Designing a minibinder against ribonuclease HII

The target is bacterial ribonuclease HII: MLIAGIDEAGRGPLAGPVVAAAVVFNDGYYNPQIRDSKQLSAKKREELAQVVKQAAVAWSIVAVGPRRIDRMNIRQATKLAMSLALRRVKADFVLIDGDMLIDTALPQRNVVKGDSLHVEISAASILAKVHRDQLMRVLDSKYPGYGLAKHAGYPTKSHRDAISKLGPSCIHRRTFAGVKEYC

The starting design is a 90-residue minibinder: MSKEEEIELLEKYLKKFGLSKSPLLKAILKALKGEGEEELKEEYKKYATKKENLPPDYFSAIDSFAEVFEDAESVIEELKEAYKKALKNS

Predicted complex (target, then binder):
Amino acid sequence: MLIAGIDEAGRGPLAGPVVAAAVVFNDGYYNPQIRDSKQLSAKKREELAQVVKQAAVAWSIVAVGPRRIDRMNIRQATKLAMSLALRRVKADFVLIDGDMLIDTALPQRNVVKGDSLHVEISAASILAKVHRDQLMRVLDSKYPGYGLAKHAGYPTKSHRDAISKLGPSCIHRRTFAGVKEYC
Amino acid sequence: MSKEEEIELLEKYLKKFGLSKSPLLKAILKALKGEGEEELKEEYKKYATKKENLPPDYFSAIDSFAEVFEDAESVIEELKEAYKKALKNS
Repeated sequence: MLIAGIDEAGRGPLAGPVVAAAVVFNDGYYNPQIRDSKQLSAKKREELAQVVKQAAVAWSIVAVGPRRIDRMNIRQATKLAMSLALRRVKADFVLIDGDMLIDTALPQRNVVKGDSLHVEISAASILAKVHRDQLMRVLDSKYPGYGLAKHAGYPTKSHRDAISKLGPSCIHRRTFAGVKEYC
Repeated sequence: MSKEEEIELLEKYLKKFGLSKSPLLKAILKALKGEGEEELKEEYKKYATKKENLPPDYFSAIDSFAEVFEDAESVIEELKEAYKKALKNS
């Protein structure tokens, strides 16, 4: 039985995409470093992402950008990213982090704090976060002055201050509180 | 943004993601520059004959680039066409 674990990163930020990942391992795959990944440095998490990609039977990562987030809202954009990530792997059952279910014909179960309980969800969490953090570093290079490489688009004081001084960029989520006031 | 500036953005993006060595993405970059058209055809044949699944890095790179760099219209359109060709010939 092929179990896909799904998690996302980036629902809360004021800028950039939401990212979802799906990961499938062979039955009985065990790696305790993945389940304990929460306290790892960014560099170690990036190394674990490569371990996941090499060990997984299948994996996928999907980003949904700020324009689509604004058109459909963050909850629906997150469900879309998760659904697209799932479609790119072969699975018989789906474990999803959190309190959200997605539109799929496959049997599925949401798992609160699932990234602490199931290696498939923990691996998906690592892939989503590593990928999103790298996207935000690239976006920081293209849209300097907001500090995107440091806060990954989250609503820190420095990010809010930058928005007030520079106005929102085209990768800011224009419907979010803290951004829409400047639109 | 000129097409040349869009290609530079894609190259910088691929380097930052460690994807600059992907044979498919290298072939796409060359074709965007007016080079390597036969190399691109050979890469597409791998997917057109269903001998290989599309690599996961292809999906992550193309989707993510298109989602976050919407102002790179020429390059985004060519990436979408390359993806359609891969699917249509599969």

All structures and effects on binding described here are a prediction model's estimates, not measurements.

Trial 1. What follows from changing D to Q at position 63, in the binder's fourth helix? Result: Predicted affinity falls, so the starting sequence remains the working design. D63 forms a salt bridge with target R88, whereas Q63 lies against target V62 and A63 and hydrogen-bonds to the A63 backbone. These contacts apparently cannot replace the charge pair.

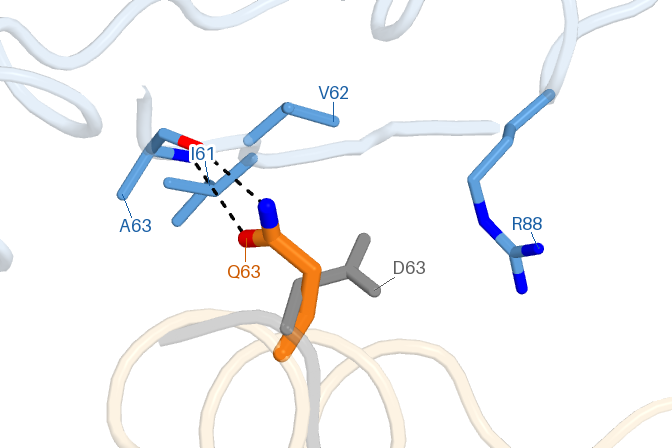
D to Q at position 63 near target A63 and R88, with the old side chain gray, the new one orange and target residues blue. In every panel, a dashed line is a polar contact in that particular model; some don't hold up in repeat predictions, and the text doesn't count them.

Trial 2. How does K to R at position 16, in the first helix, fare? Result: It outperforms the working design in silico and is carried forward. K16 touches target V138, and R16 reaches R137 as well. Arginine's broader side chain may add enough packing to offset the nearby like charge.

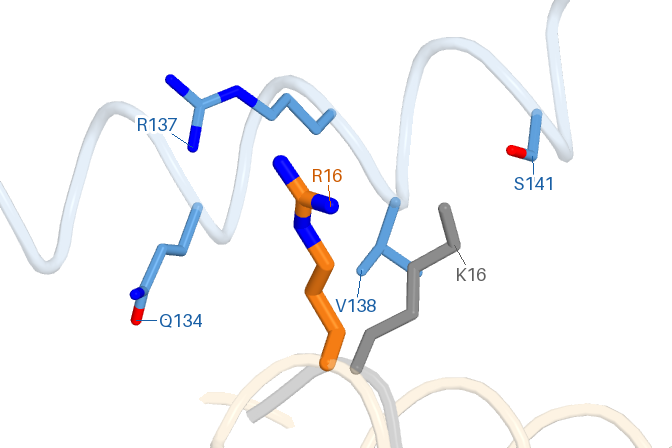
K to R at position 16, with target R137 and V138.

Trial 3. What if D to K at position 63 accompanies F to Y at position 69, in a loop? Result: The pair is predicted to be strongly deleterious and is dropped. Y69 keeps phenylalanine's contacts with target V138, L139 and K142, while K63 loses the bridge to target R88. The charge reversal is a plausible cause, but neither change is tested alone.

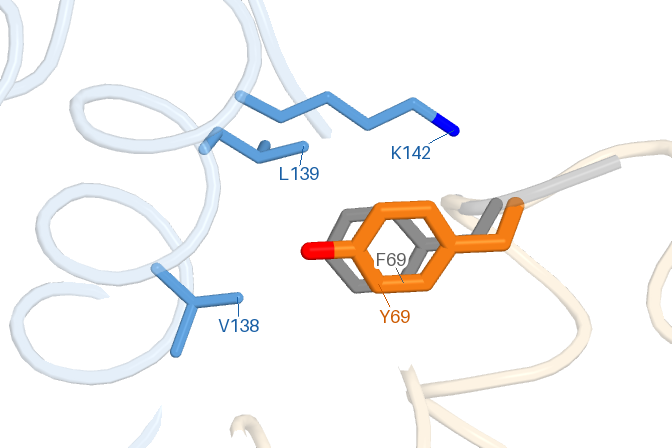
F to Y at position 69, with target V138, L139 and K142.

Trial 4. What does V to A at position 68, in the fourth helix, do? Result: Predicted affinity falls sharply, and valine stays. V68 rests against target P17 and L139, while alanine touches L135 and L139 but no longer P17. A lone methyl group probably underfills this hydrophobic site.

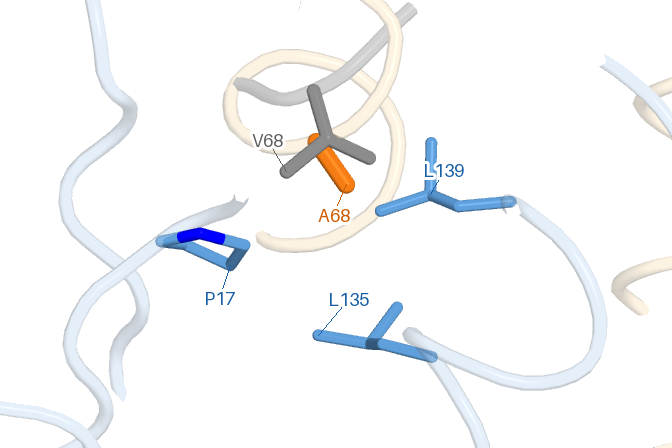
V to A at position 68, with target P17, L135 and L139.

Trial 5. How does the neighboring change, E to D at position 67, compare? Result: It underperforms by a wide margin in silico and is discarded. Aspartate keeps the salt bridge to target R68 and the hydrogen bond to the G65 backbone, but loses packing against A63 and V64. Other fourth-helix contacts also disappear, suggesting that length matters alongside charge.

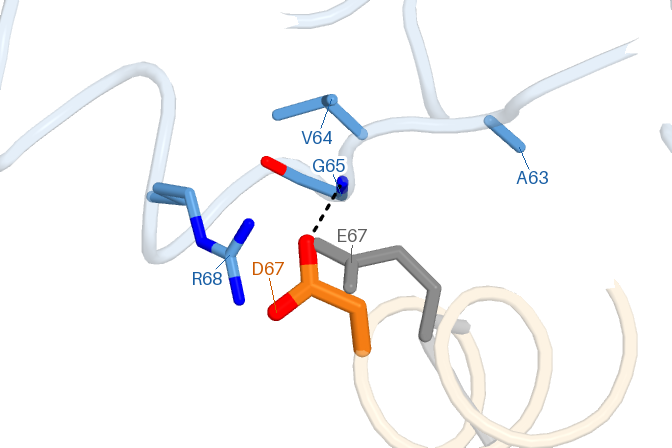
E to D at position 67, with target A63, V64, G65 and R68.

Trial 6. What comes of P to F at position 56, also in the fourth helix? Result: The change is predicted to be highly deleterious, so proline remains. P56 sits against W59 on a target strand, but the variant cannot be placed reliably on the target. The larger ring may not fit, or the helix may depend on proline's rigidity.

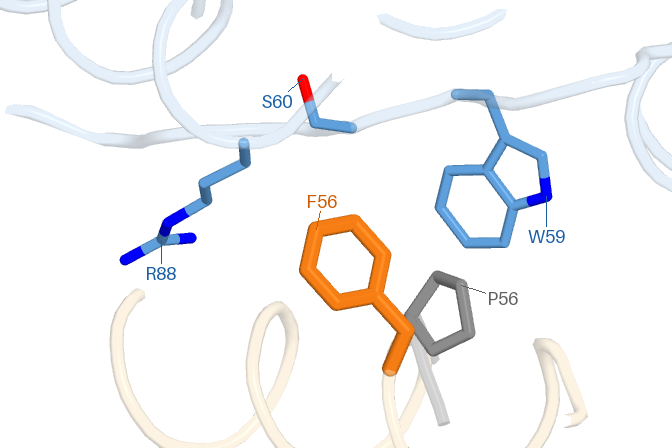
P to F at position 56, with target W59, S60 and R88.

Trial 7. What about F to D at position 17, in the first helix, with E to S at loop position 70? Result: Predicted affinity drops steeply, and neither is kept. F17 covers target H131, Q134 and L135, and E70 pairs with target R67. The variant's placement is uncertain; putting a charge beside leucine, removing the salt bridge, or both could be responsible.

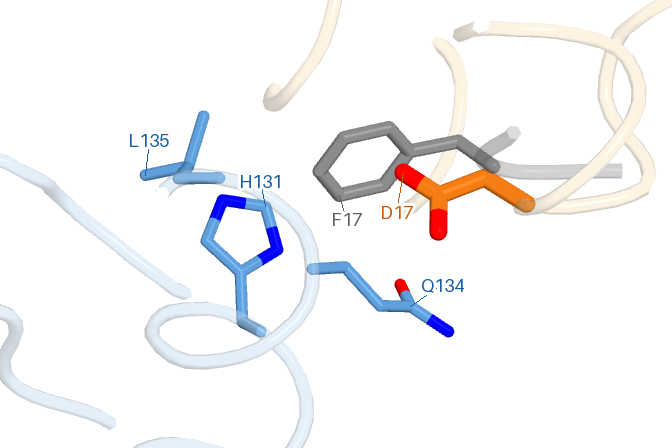
F to D at position 17, overlaid on the working design's pose, with target H131, Q134 and L135.

Trial 8. How does F to Q at position 17 perform alone? Result: This variant underperforms in silico and is set aside. Glutamine hydrogen-bonds to target H131 and Q134 but gives up phenylalanine's contact with L135. Nonpolar packing seems more valuable here than polar bonds.

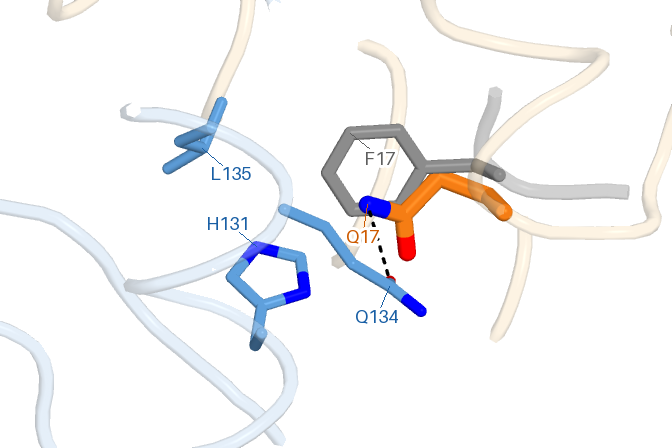
F to Q at position 17, with target H131, Q134 and L135.

Trial 9. What happens with F to M at position 17 plus S to T at position 64, in the fourth helix? Result: Predicted affinity rises, and both join the working design. Methionine preserves the packing against target H131, Q134 and L135. Threonine retains serine's hydrogen bond to H131 and contact with L135, while also reaching target A63. Binder V68 and F69 now touch L135 too. A snugger fit around that leucine may explain the gain, which belongs to the pair.

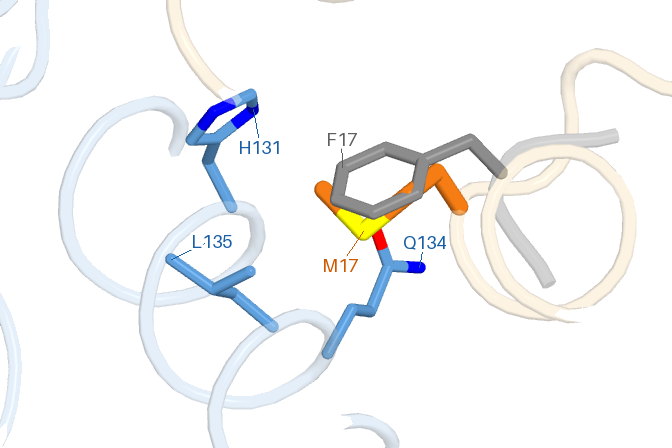
F to M at position 17, with target H131, Q134 and L135.

Trial 10. What is the effect of S to K at position 60 with E to R at position 67, both in the fourth helix? Result: The combination is predicted to be severely deleterious and is rejected. S60 nestles against target I61, and E67 pairs with target R68. No dependable binding arrangement emerges for the variant, so crowding by lysine and repulsion between arginines are only possibilities.

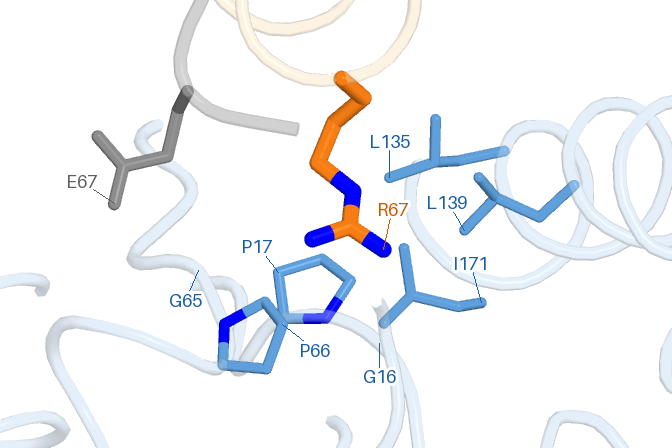
E to R at position 67, overlaid on the working design's pose, with target P17, G65, L135 and L139.

Trial 11. Where does E to K at position 42, in the third helix, lead? Result: It is predicted to be neutral and is not adopted. Neither side chain makes lasting contact with the target, which probably explains why the charge reversal is tolerated.

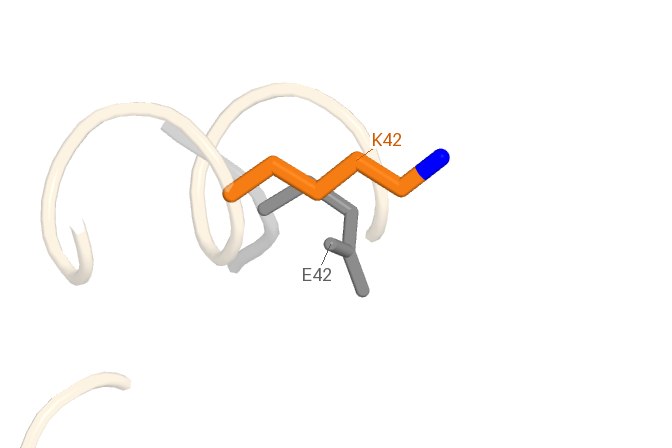
E to K at position 42, with no target residue close enough to draw.

Trial 12. How does P to F at position 56 fare alongside F to G at position 69? Result: The pair greatly underperforms in silico and is abandoned. Glycine removes the ring that lies against target L135, V138, L139 and K142, and the modelled placement is unreliable. Because F56 alone already causes a large predicted loss, glycine's share is unknown.

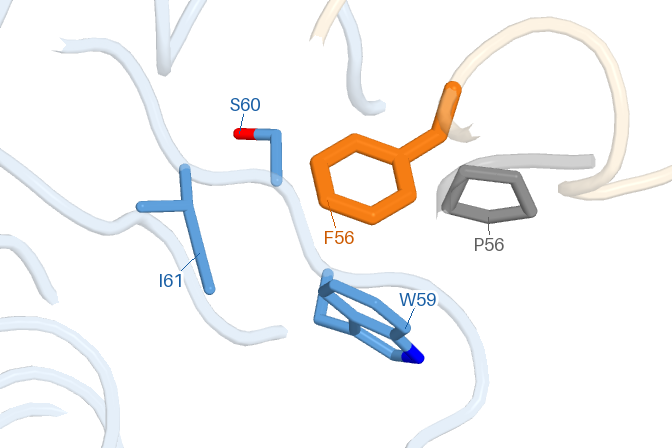
P to F at position 56, with target W59, S60 and I61.

Trial 13. What do K to Q at position 26, in the second helix, and F to L at position 59, in the fourth, do together? Result: They are predicted to be beneficial, and the working design takes both. Position 26 has no stable target contact before or after, and leucine only grazes target R88, where phenylalanine rested. The contacts do not explain the gain.

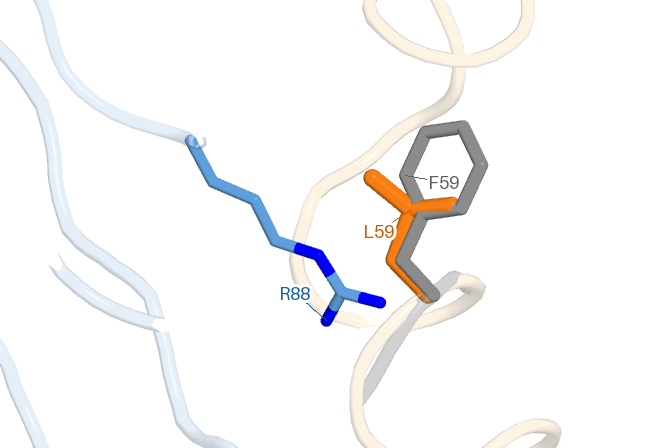
F to L at position 59, with target R88.

Trial 14. What follows from D to E at position 57 with S to A at position 60, in the fourth helix? Result: Predicted affinity is about level, and neither is retained. E57 still touches target W59 but loses aspartate's salt bridge to K53, and A60 only brushes target I61 and nearby residues. That bridge appears dispensable in this combination.

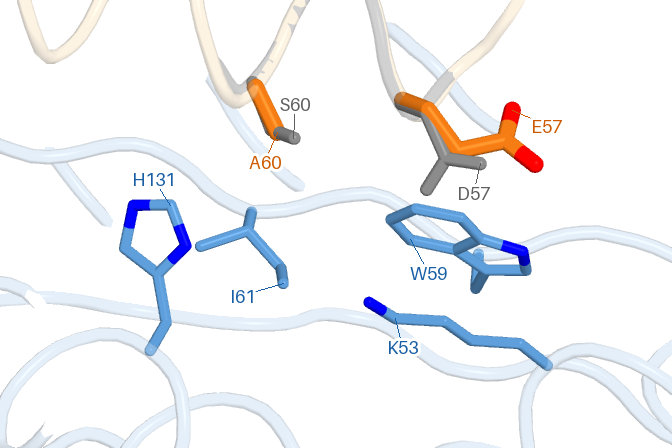
D to E at position 57 and S to A at position 60, with target K53, W59, I61 and H131.

Trial 15. How does E to V at position 67 compare? Result: Predicted affinity falls far, so glutamate stays. Valine cannot make the bonds to target R68 and the G65 backbone, and meets P17 and L135 instead. The binder shifts and its first-helix contacts rearrange, suggesting that glutamate anchors its orientation.

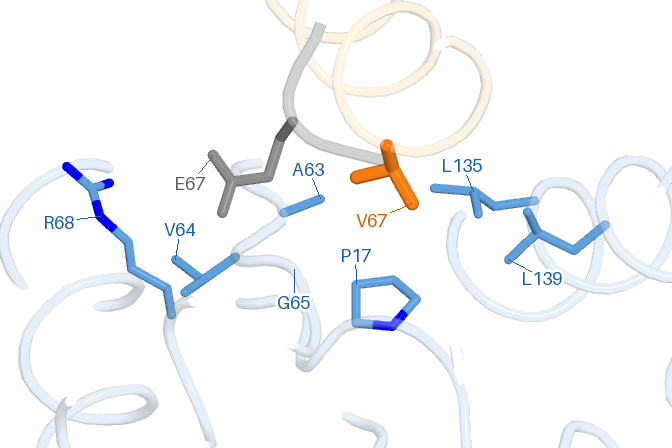
E to V at position 67, with target P17, G65, R68 and L135.

Trial 16. What if S to A at position 60 is paired with V to I at position 68? Result: The variant roughly matches the working design in silico and is not kept. Alanine touches target I61 as serine does, and isoleucine preserves valine's contacts with target P17, L135 and L139. Binder D57 loses its bridge to target K53, again at little apparent cost.

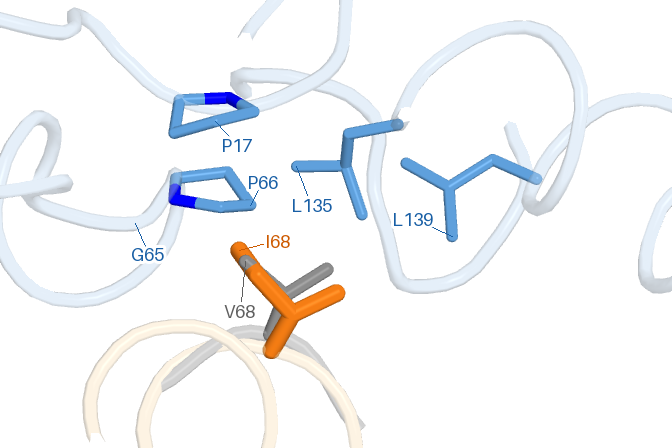
V to I at position 68, with target P17, L135 and L139.

Trial 17. What does V to I at position 68 do alone? Result: It is predicted to be neutral, leaving the working design unchanged. Both residues meet target P17, L135 and L139, so the extra carbon seems to fit without adding much.

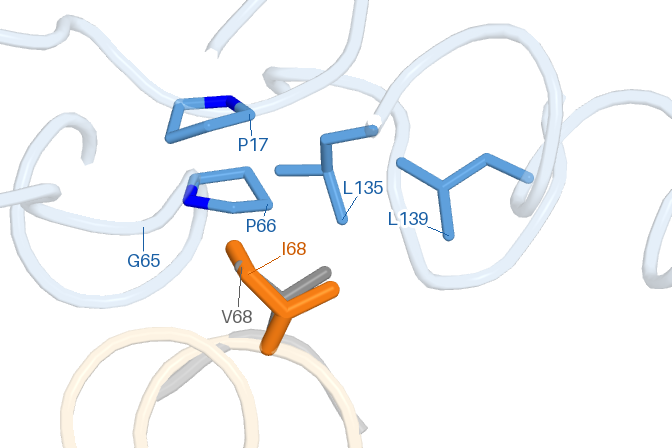
V to I at position 68, with target P17, G65, P66, L135 and L139.

The best design carries R16, M17, Q26, L59 and T64, has a confidently modelled interface, and far outperforms the starting design in silico: MSKEEEIELLEKYLKRMGLSKSPLLQAILKALKGEGEEELKEEYKKYATKKENLPPDYLSAIDTFAEVFEDAESVIEELKEAYKKALKNS

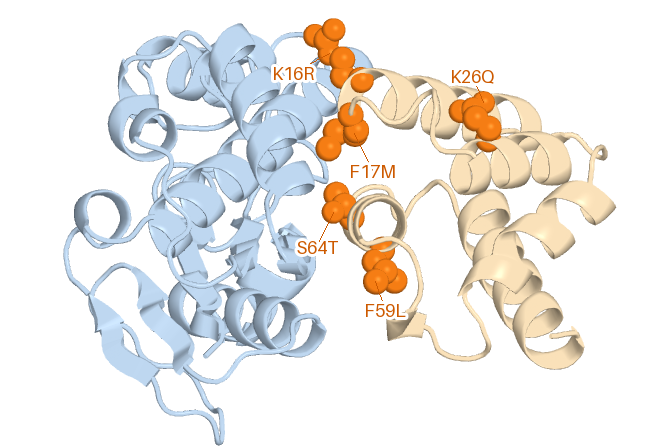
The final complex, with the target pale blue, the binder pale orange and side chains that differ from the start as orange spheres.

The predictions favor a binder that covers the target's helical patch of L135, V138 and L139 with nonpolar groups. Binder position 68 suits valine or isoleucine, and position 17 a hydrophobic residue, with methionine favored together with threonine at 64. Binder Y13 and F69 also cover this patch, though their individual worth is untested. Arginine is preferred to lysine at 16.

Around the patch, the predictions favor acidic side chains facing the target's arginines: glutamate at binder position 67 for target R68, and aspartate at 63 for target R88. Binder E70 and D71 pair with target R67 and K142, but neither is tested alone. Proline suits position 56, against target W59, and serine or alanine fits at 60. Q26 and L59 are favored as a pair, for unclear reasons.

The predictions argue against shortening or removing the acid at 67, neutralizing 63, shrinking 68 to alanine, making 17 polar, or placing phenylalanine at 56.